A phenylalanine lies exposed on a helix of the target, a greasy spot among aspartates and arginines. The target is apoptosis-associated speck-like protein containing a CARD, from Clupeoidei, and the sequence may cover only one domain.

Target sequence: MAVNSLDLLFRTLDDLESEDLKRFRTYLFDSEGNMEGFEPIPKGKLEDSDATDVASKMKEAYGGEGSVKMTLTILRKMNLNNLADKLERDAAESGKREGETVTHSTHAHV

Starting antibody Fv: VH: EVQLVQSGAEVKKPGSSVKVSCKASGYKLNKHKLHWVRQAPGQSLEWIGYILEALGLLDYNQKFKNRATLTVDNPTNTAYMELSSLRSEDTAFYYCVNRQKHLFYWGQGTLVTVSS VL: DIQLTQSPSTLSASVGDRVTITCRASESIDYNGGDNLTWFQQKPGKAPKLLMYAADKLQSGVPSRFSGSGSGTEFTLTISSLQPDDFATYYCQQEDFSGWSFGQGTKVEVK

In silico complex, binder last:
Amino acid sequence: MAVNSLDLLFRTLDDLESEDLKRFRTYLFDSEGNMEGFEPIPKGKLEDSDATDVASKMKEAYGGEGSVKMTLTILRKMNLNNLADKLERDAAESGKREGETVTHSTHAHV
Amino acid sequence: EVQLVQSGAEVKKPGSSVKVSCKASGYKLNKHKLHWVRQAPGQSLEWIGYILEALGLLDYNQKFKNRATLTVDNPTNTAYMELSSLRSEDTAFYYCVNRQKHLFYWGQGTLVTVSS
Amino acid sequence: DIQLTQSPSTLSASVGDRVTITCRASESIDYNGGDNLTWFQQKPGKAPKLLMYAADKLQSGVPSRFSGSGSGTEFTLTISSLQPDDFATYYCQQEDFSGWSFGQGTKVEVK
């Protein structure tokens, strides 16, 4: 991805209401949001984390591209499809503006 | 209550630098995007850039060609904007702006005058 | 980068008049995110004040005579019955990946 993944993560997580952010953190701790190759973040590290803290810890744990993929997966599991669609558009748009053509599953609709 | 209080007006010569401070109260400055915007007298608003210190995020309007430097001092909850190689067209009010979701919190503005 | 163009640049009006200000974007900014188009009011010597967000949502404490509308590339701010406090300069603003853009402003002045 051409744009800073932390900016994409923060914008997406900052849009979550507090109850949704709490549920999002649960998916990061609990393997139910499991993607192959992504280990859960320990619950103790996520307790009471705000959007800024969660974004930082995801970048550290999963890297830039992995964090975006994990966020999309969790948002879809939470049925927050409007936010997931927005993140896909934002990721694709930033690739275009930096002269990079991005062809990946995160560009899918619905 | 969120408040942003900026340093006082400055008069500078062309070619010098200016450093404007923005002290925040009512929130932790480093966990939110802090934008800088300027406005030449009688002119429109112009975005300079932003910093989100906790995430190490920095972005600048390309127009400033790395003349602007944005920093945050966490212990004092104070942000700084430094503009180097000043020209007469840099004469403007400089604002720090905290954006939290749809809300915008503006500093009172700092007039920087660049004259020979 | 998305450019915002306001019209008119200056508008002379009297108390009680209906005032309409237009903001046109060089690219579509009407996303379902809600924060793509903002309206500010600015009086001399003061920082801008938030009036409208997400194109059509009224900020808390702003009189209901202010309304916003539009989608895609064209947006309007309307003052249904101009009051003495409304003589000011109005700016539209948007945020995208290139940062913030502002319209050049519309000054509403006493006829």
């Amino acid at each position: 991805m051409a744009v800073n993944s932390l900016d994409l993560l923060f914008r997406t997580l900052d849009d979550l209401e507090s109850e949704d952010l709490k549920r999002f953190r649960t998916y990061l701790f609990d393997s139910e949001g499991n993607m192959e190759g992504f280990e859960p973040i320990p619950k103790g590290k996520l307790e009471d984390s705000d959007a800024t803290d969660v974004a930082s810890k995801m970048k550290e744990a999963y890297g830039g591209e992995g964090s975006v993929k994990m966020t999309l997966t969790i948002l879809r599991k939470m049925n927050l499809n409007n936010l997931a669609d927005k993140l896909e558009r934002d990721a694709a748009e930033s690739g275009k503006r930096e002269g990079e053509t991005v062809t990946h599953s995160t560009h899918a609709h619905v | 209550e969120v408040q942003l209080v900026q340093s006082g007006a400055e008069v500078k010569k062309p070619g010098s630098s200016v450093k404007v401070s923005c002290k925040a109260s009512g929130y932790k400055l480093n966990k939110h995007k802090l934008h800088w915007v300027r406005q030449a007298p009688g002119q429109s608003l112009e975005w300079i850039g932003y910093i989100l210190e906790a995430l190490g995020l920095l972005d600048y309007n390309q127009k400033f060609k790395n003349r602007a430097t944005l920093t945050v001092d966490n212990p004092t909850n104070t942000a700084y904007m430094e503009l180097s190689s000043l020209r007469s067209e840099d004469t403007a009010f400089y604002y720090c702006v905290n954006r939290q979701k749809h809300l915008f919190y503006w500093g009172q503005g700092t007039l920087v005058t660049v004259s020979s | 980068d998305i450019q915002l163009t306001q019209s008119p640049s200056t508008l002379s009006a009297s108390v009680g008049d209906r005032v309409t200000i237009t903001c046109r974007a060089s690219e579509s900014i009407d996303y379902n995110g809600g924060d793509n188009l903002t309206w500010f009011q600015q009086k001399p010597g003061k920082a801008p004040k938030l009036l409208m967000y997400a194109a059509d949502k009224l900020q808390s404490g702003v009189p209901s005579r202010f309304s916003g509308s539009g989608s895609g590339t064209e947006f309007t701010l309307t003052i249904s019955s101009l009051q003495p406090d409304d003589f000011a300069t109005y700016y539209c603003q948007q945020e995208d990946f290139s940062g913030w853009s502002f319209g050049q402003g519309t000054k509403v002045e006493v006829k």

Every structure and outcome here comes from a prediction, and none from an experiment. Numbering is sequential along each chain. Binder residues are marked heavy or light; all others belong to the target.

## Candidate 1: heavy 52

The swap is heavy Leu52 to Phe, where the leucine rests against Phe10. Predicted affinity increases, and this becomes the running best. In a shifted pose, the ring reaches both Phe10 and Thr52, suggesting that a broad aromatic face covers this patch better.

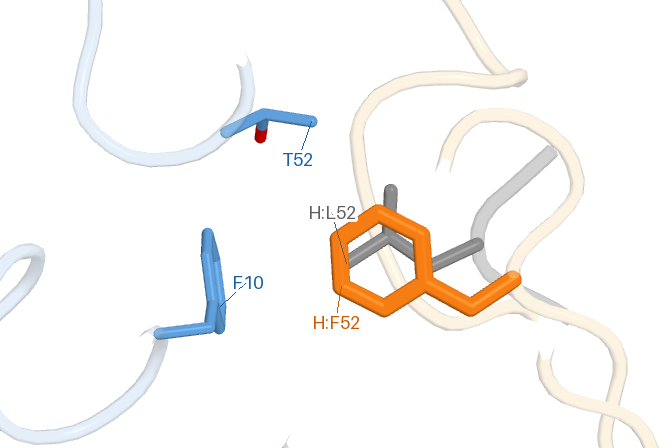
Heavy Leu52 to Phe beside Phe10 and Thr52, with the old side chain gray, the new one orange and target residues blue. These views use one predicted model apiece and draw its polar contacts as dashes; a bond that most other predictions lack is treated as absent in the text.

## Candidate 2: heavy 31 and 57, light 98

Heavy Lys31 to Glu, heavy Leu57 to Asp and light Ser98 to Ala come together. The lysine forms salt bridges with Asp50 and Asp53, the leucine touches Val3 and Asp7, and the serine grazes the target's histidine-rich tail.

The predicted loss is large, and no reliable pose emerges. Placing two acids near target aspartates plausibly causes repulsion, though no swap is isolated.

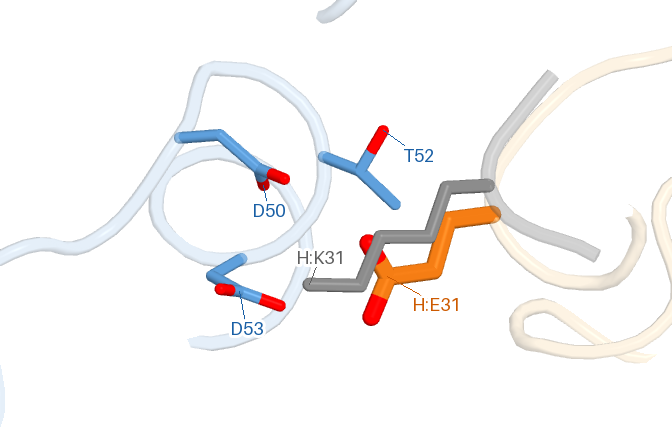
Heavy Lys31 to Glu, overlaid on the earlier pose near Asp50, Thr52 and Asp53.

## Candidate 3: an acid at light 31

Light Tyr31 to Glu replaces a hydrogen-bond partner of Arg11. The swap is predicted to be tolerated, leaving the running best in place. The pose moves and the glutamate finds no lasting partner, so that hydrogen bond seems dispensable.

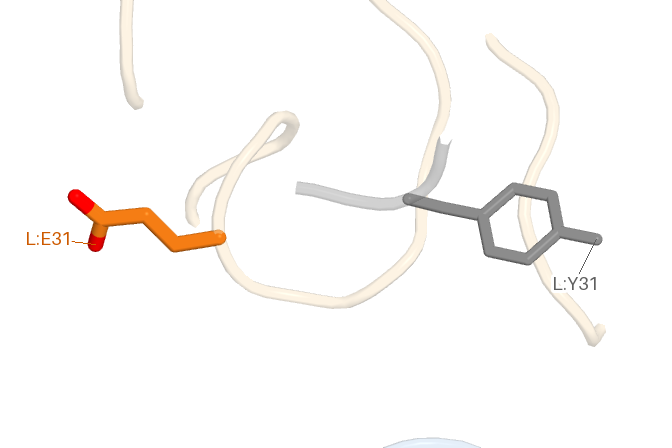
Light Tyr31 to Glu, with the old binder overlaid on the new pose.

## Candidate 4: a hydroxyl at light 97

Light Phe97 to Tyr alters a ring lying against Asn4 and Ser94. Predicted affinity holds about level, and the swap is not kept. The tyrosine settles against Glu93, Ser94 and Arg97, its hydroxyl apparently adding little.

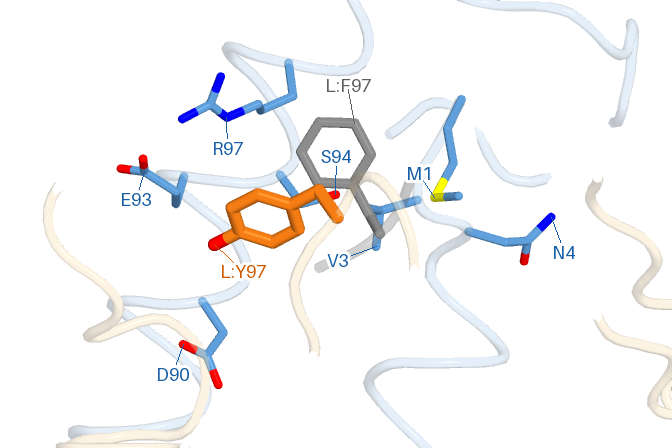
Light Phe97 to Tyr among Asn4, Glu93, Ser94 and Arg97.

## Candidate 5: a larger ring at light 31

Light Tyr31 to Trp again replaces the partner of Arg11. The candidate comes out about even in the prediction and is set aside. Tryptophan meets Leu8 in an altered pose. Since an acid serves equally well, this position probably contributes little.

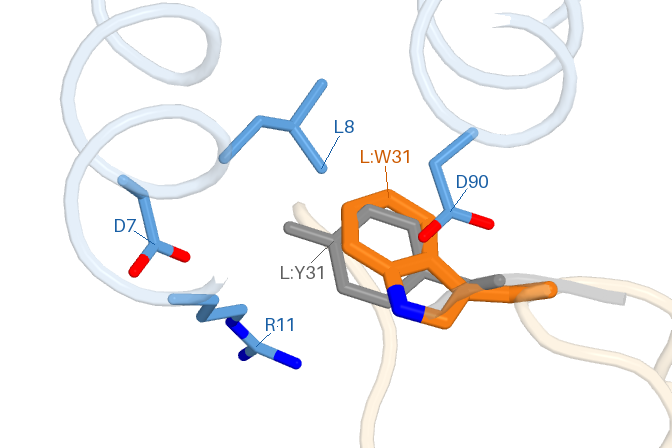
Light Tyr31 to Trp near Leu8 and Arg11.

## Candidate 6: heavy 57, light 31 and 99

The swaps are heavy Leu57 to His, light Tyr31 to Asp and light Gly99 to Tyr. The leucine contacts Val3 and Asp7, the original tyrosine bonds to Arg11, and the glycine has no stable partner.

This candidate is expected to be a much weaker binder. Yet in its shifted pose, the histidine touches Val3 and Leu6 and hydrogen-bonds to Asp7, while the aspartate pairs with Lys86. The new tyrosine makes no steady contact. These contacts do not explain the loss.

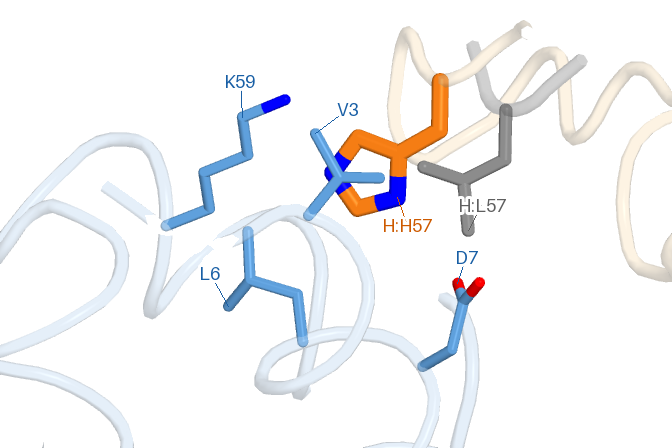
Heavy Leu57 to His beside Val3, Leu6 and Asp7.

## Candidate 7: light 28

Light Ser28 to Asn changes a residue that only brushes Arg97. Predicted affinity is essentially unchanged, and the running best stands. The asparagine has no regular partner. As the pose moves, light Asn32 gains a hydrogen bond to Asp90 and light Asp96 loses its salt bridge to Arg97, perhaps an even trade.

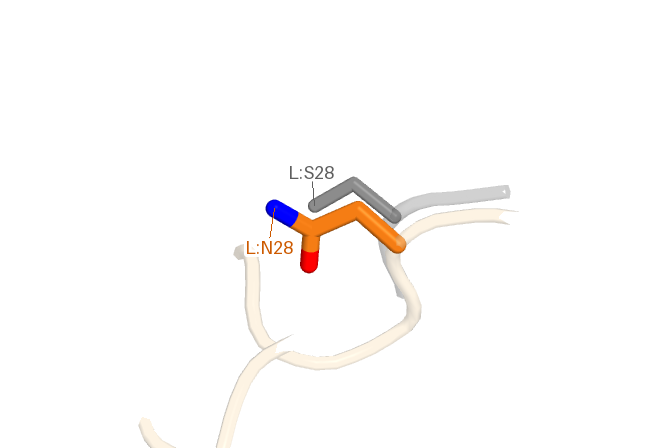
Light Ser28 to Asn, with no target residue close enough to show.

## Candidate 8: heavy 52 and 59, light 98

Heavy Phe52 to Tyr joins heavy Asp59 to Asn and light Ser98 to Ala. The phenylalanine covers Phe10 and Thr52; the other two skim the target's tail.

The candidate falls far behind in the prediction, without a dependable pose. Burying a hydroxyl against Phe10 could be costly, but either companion swap may be responsible.

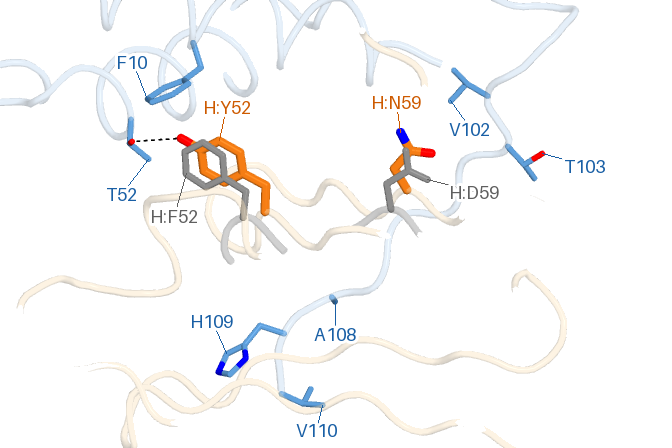
Heavy Phe52 to Tyr and heavy Asp59 to Asn, with Phe10, Thr52, Ala108 and His109.

## Candidate 9: heavy 57, light 32 and 101

Heavy Leu57 to Ile accompanies light Asn32 to Val and light Ser101 to Gly. The leucine lies on Val3 and Asp7 and the asparagine on Lys86, while the serine lacks a consistent contact.

The set is predicted to be neutral and is not retained. The pose shifts, with isoleucine against Leu6 and Asp7 and neither new light residue engaged. One aliphatic side chain can apparently substitute for another at heavy 57.

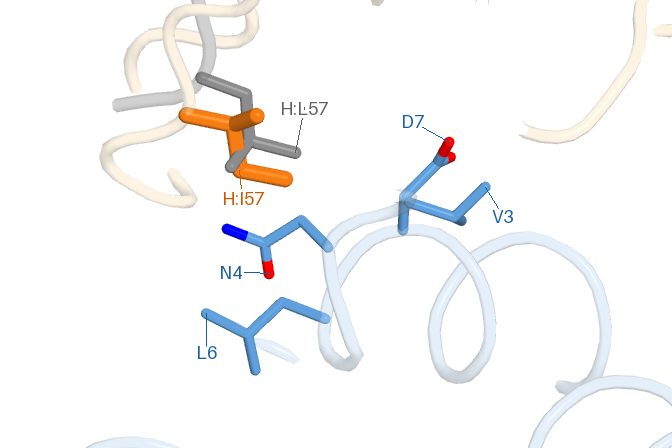
Heavy Leu57 to Ile near Val3, Asn4, Leu6 and Asp7.

## Candidate 10: light 99

Light Gly99 to Asn adds a side chain where there is no persistent target contact. The result is a predicted gain and a new running best. The asparagine also lacks a steady partner, but the pose adjusts and neighboring light Ser98 hydrogen-bonds to Asp7. The benefit may be indirect, through loop shape. That bond alone is no guarantee, since candidate 6 also has it.

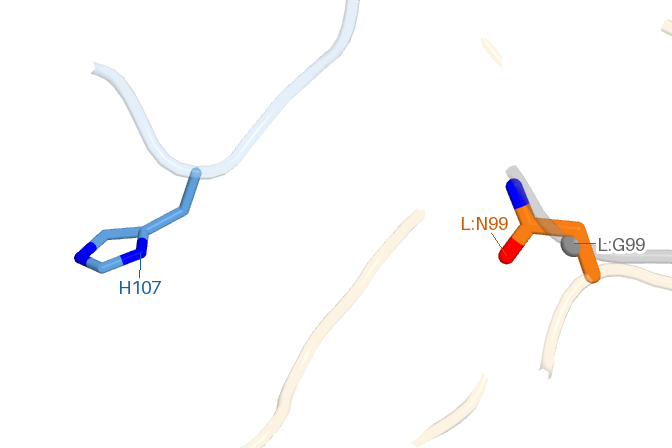
Light Gly99 to Asn, shown with His107.

## Candidate 11: heavy 52 and 57, light 98

Here the swaps are heavy Phe52 to Ile, heavy Leu57 to Ile and light Ser98 to Arg. The ring sits on Phe10 and Thr52, the leucine touches Asn4 and Asp7, and the serine bonds to Asp7.

Predicted affinity decreases sharply, and the pose is uncertain. Because isoleucine at heavy 57 is accommodated in candidate 9, losing the ring or the small hydrogen-bonding serine seems the likelier cause.

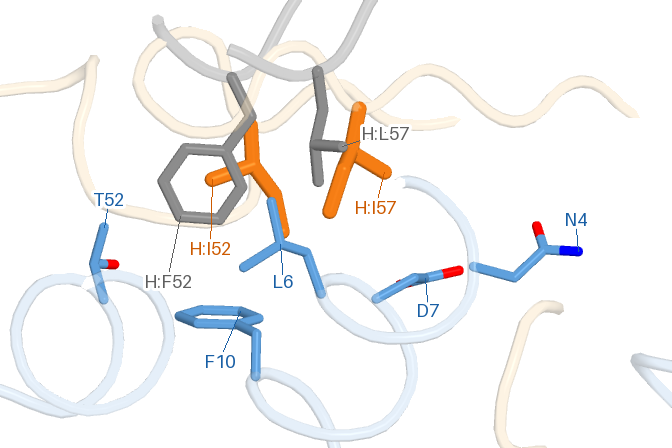
Heavy Leu57 to Ile and heavy Phe52 to Ile, with Asp7, Phe10 and Thr52.

## Candidate 12: heavy 50, light 96 and 97

Heavy Tyr50 to Lys comes with light Asp96 to Leu and light Phe97 to Val. The tyrosine has no steady target partner, the aspartate pairs with Arg97, and the phenylalanine now touches Val3, Leu8, Arg11, Glu93 and Arg97.

The combination is predicted to be very damaging and yields no trustworthy pose. Removing a salt bridge and a broad packing surface together may undermine the light chain's hold.

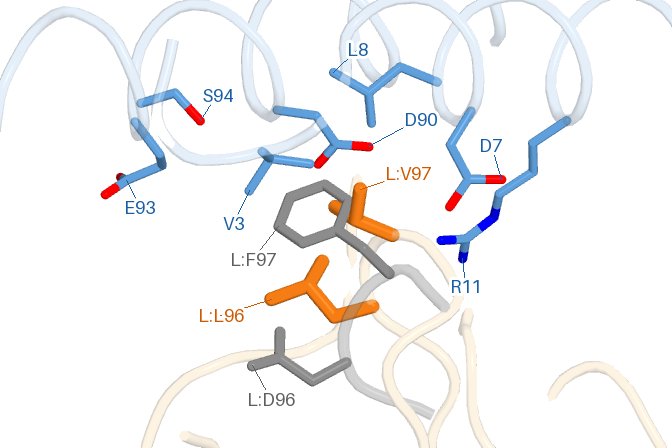
Light Phe97 to Val and light Asp96 to Leu, with Val3, Leu8, Arg11 and Glu93.

## Candidate 13: heavy 57 and 59, light 96

This candidate combines heavy Leu57 to Lys, heavy Asp59 to Gly and light Asp96 to Glu. The old residues respectively touch Asn4 and Asp7, graze the tail, and pair with Arg97.

A large predicted loss follows, with no settled pose. Lysine might be expected to suit Asp7, but aliphatic packing may matter more here. The glycine could also loosen its loop, and the causes cannot be separated.

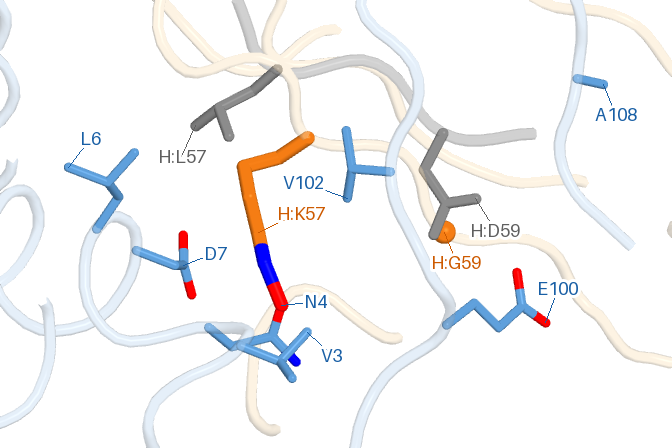
Heavy Leu57 to Lys and heavy Asp59 to Gly, with Asn4, Asp7 and Ala108.

## Candidate 14: a branched side chain at light 97

Light Phe97 to Val now appears alone, replacing the ring that spans Val3, Leu8, Arg11, Glu93 and Arg97. The candidate comes out behind in the prediction. In the shifted pose, valine reaches only Asn4. Given that tyrosine is tolerated, this position probably needs the reach of an aromatic ring. The loss is smaller than in candidate 12, suggesting that the other swaps there add harm.

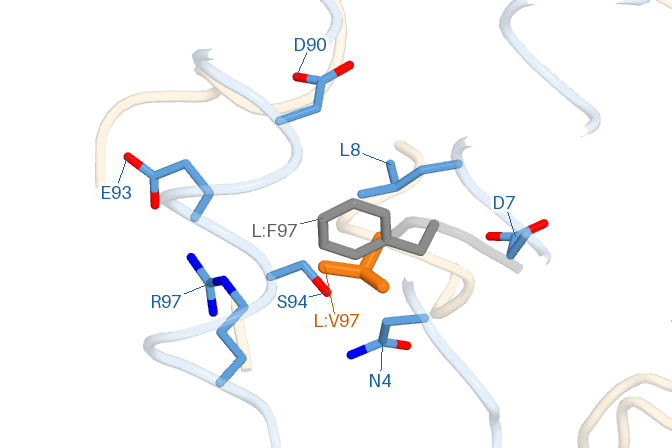
Light Phe97 to Val among Asn4, Leu8, Glu93 and Arg97.

## Candidate 15: heavy 33 and 58, light 32

Heavy Lys33 to Tyr is combined with heavy Leu58 to Ile and light Asn32 to Gly. The lysine forms a salt bridge with Asp7, the leucine has no lasting contact, and the asparagine touches Lys86 and hydrogen-bonds to Arg89.

The set is predicted to be advantageous and becomes the running best. Tyrosine hydrogen-bonds to Asp7 and leans on Phe10, the isoleucine remains unengaged, and the glycine just brushes Lys86 and Asp90. Arg11 gains a salt bridge with light Glu95 and a backbone hydrogen bond with light Phe97. Tyrosine plausibly helps by serving both a polar and a greasy neighbor, but the credit belongs to the set.

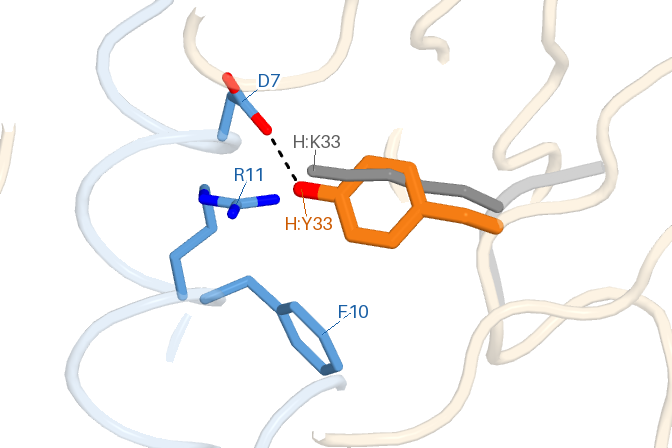
Heavy Lys33 to Tyr beside Asp7, Phe10 and Arg11.

## The resulting design

Candidate 15 is the overall best and is expected to be a much stronger binder than the start. It carries heavy Tyr33, heavy Phe52, heavy Ile58, light Gly32 and light Asn99.

Final sequence: VH: EVQLVQSGAEVKKPGSSVKVSCKASGYKLNKHYLHWVRQAPGQSLEWIGYIFEALGLIDYNQKFKNRATLTVDNPTNTAYMELSSLRSEDTAFYYCVNRQKHLFYWGQGTLVTVSS VL: DIQLTQSPSTLSASVGDRVTITCRASESIDYGGGDNLTWFQQKPGKAPKLLMYAADKLQSGVPSRFSGSGSGTEFTLTISSLQPDDFATYYCQQEDFSNWSFGQGTKVEVK

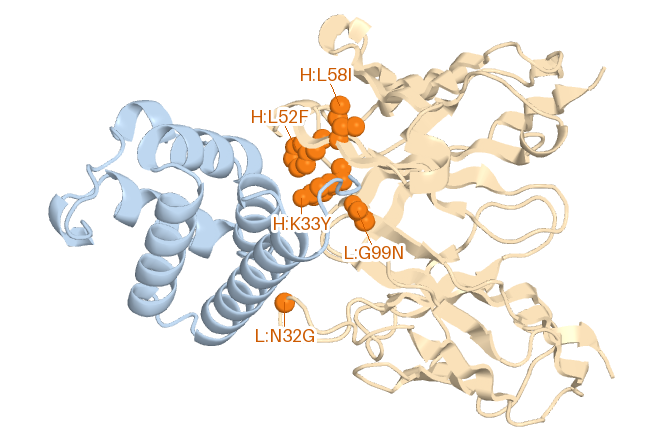
The whole final complex, with the target pale blue, the binder pale orange and side chains that differ from the start as orange spheres.

The predictions favor enclosing Phe10 with phenylalanine at heavy 52, leucine at heavy 55 and tyrosine at heavy 33, beside an aliphatic residue at heavy 57. On the light chain, they favor an aromatic ring at light 97 and asparagine over glycine at light 99.

Around this core, the favored model matches the target's charges with polar partners. Heavy Lys31 meets Asp50 and Asp53, heavy Lys101 meets Asp14, light Glu95 meets Arg11, light Asp96 meets Arg97, and light Ser98 hydrogen-bonds to Asp7.

The clearest swap to avoid is shrinking light 97 to valine. On the less certain evidence of combined swaps, the predictions also disfavor an acid at heavy 31, polar or charged residues at heavy 57, and replacing heavy Phe52.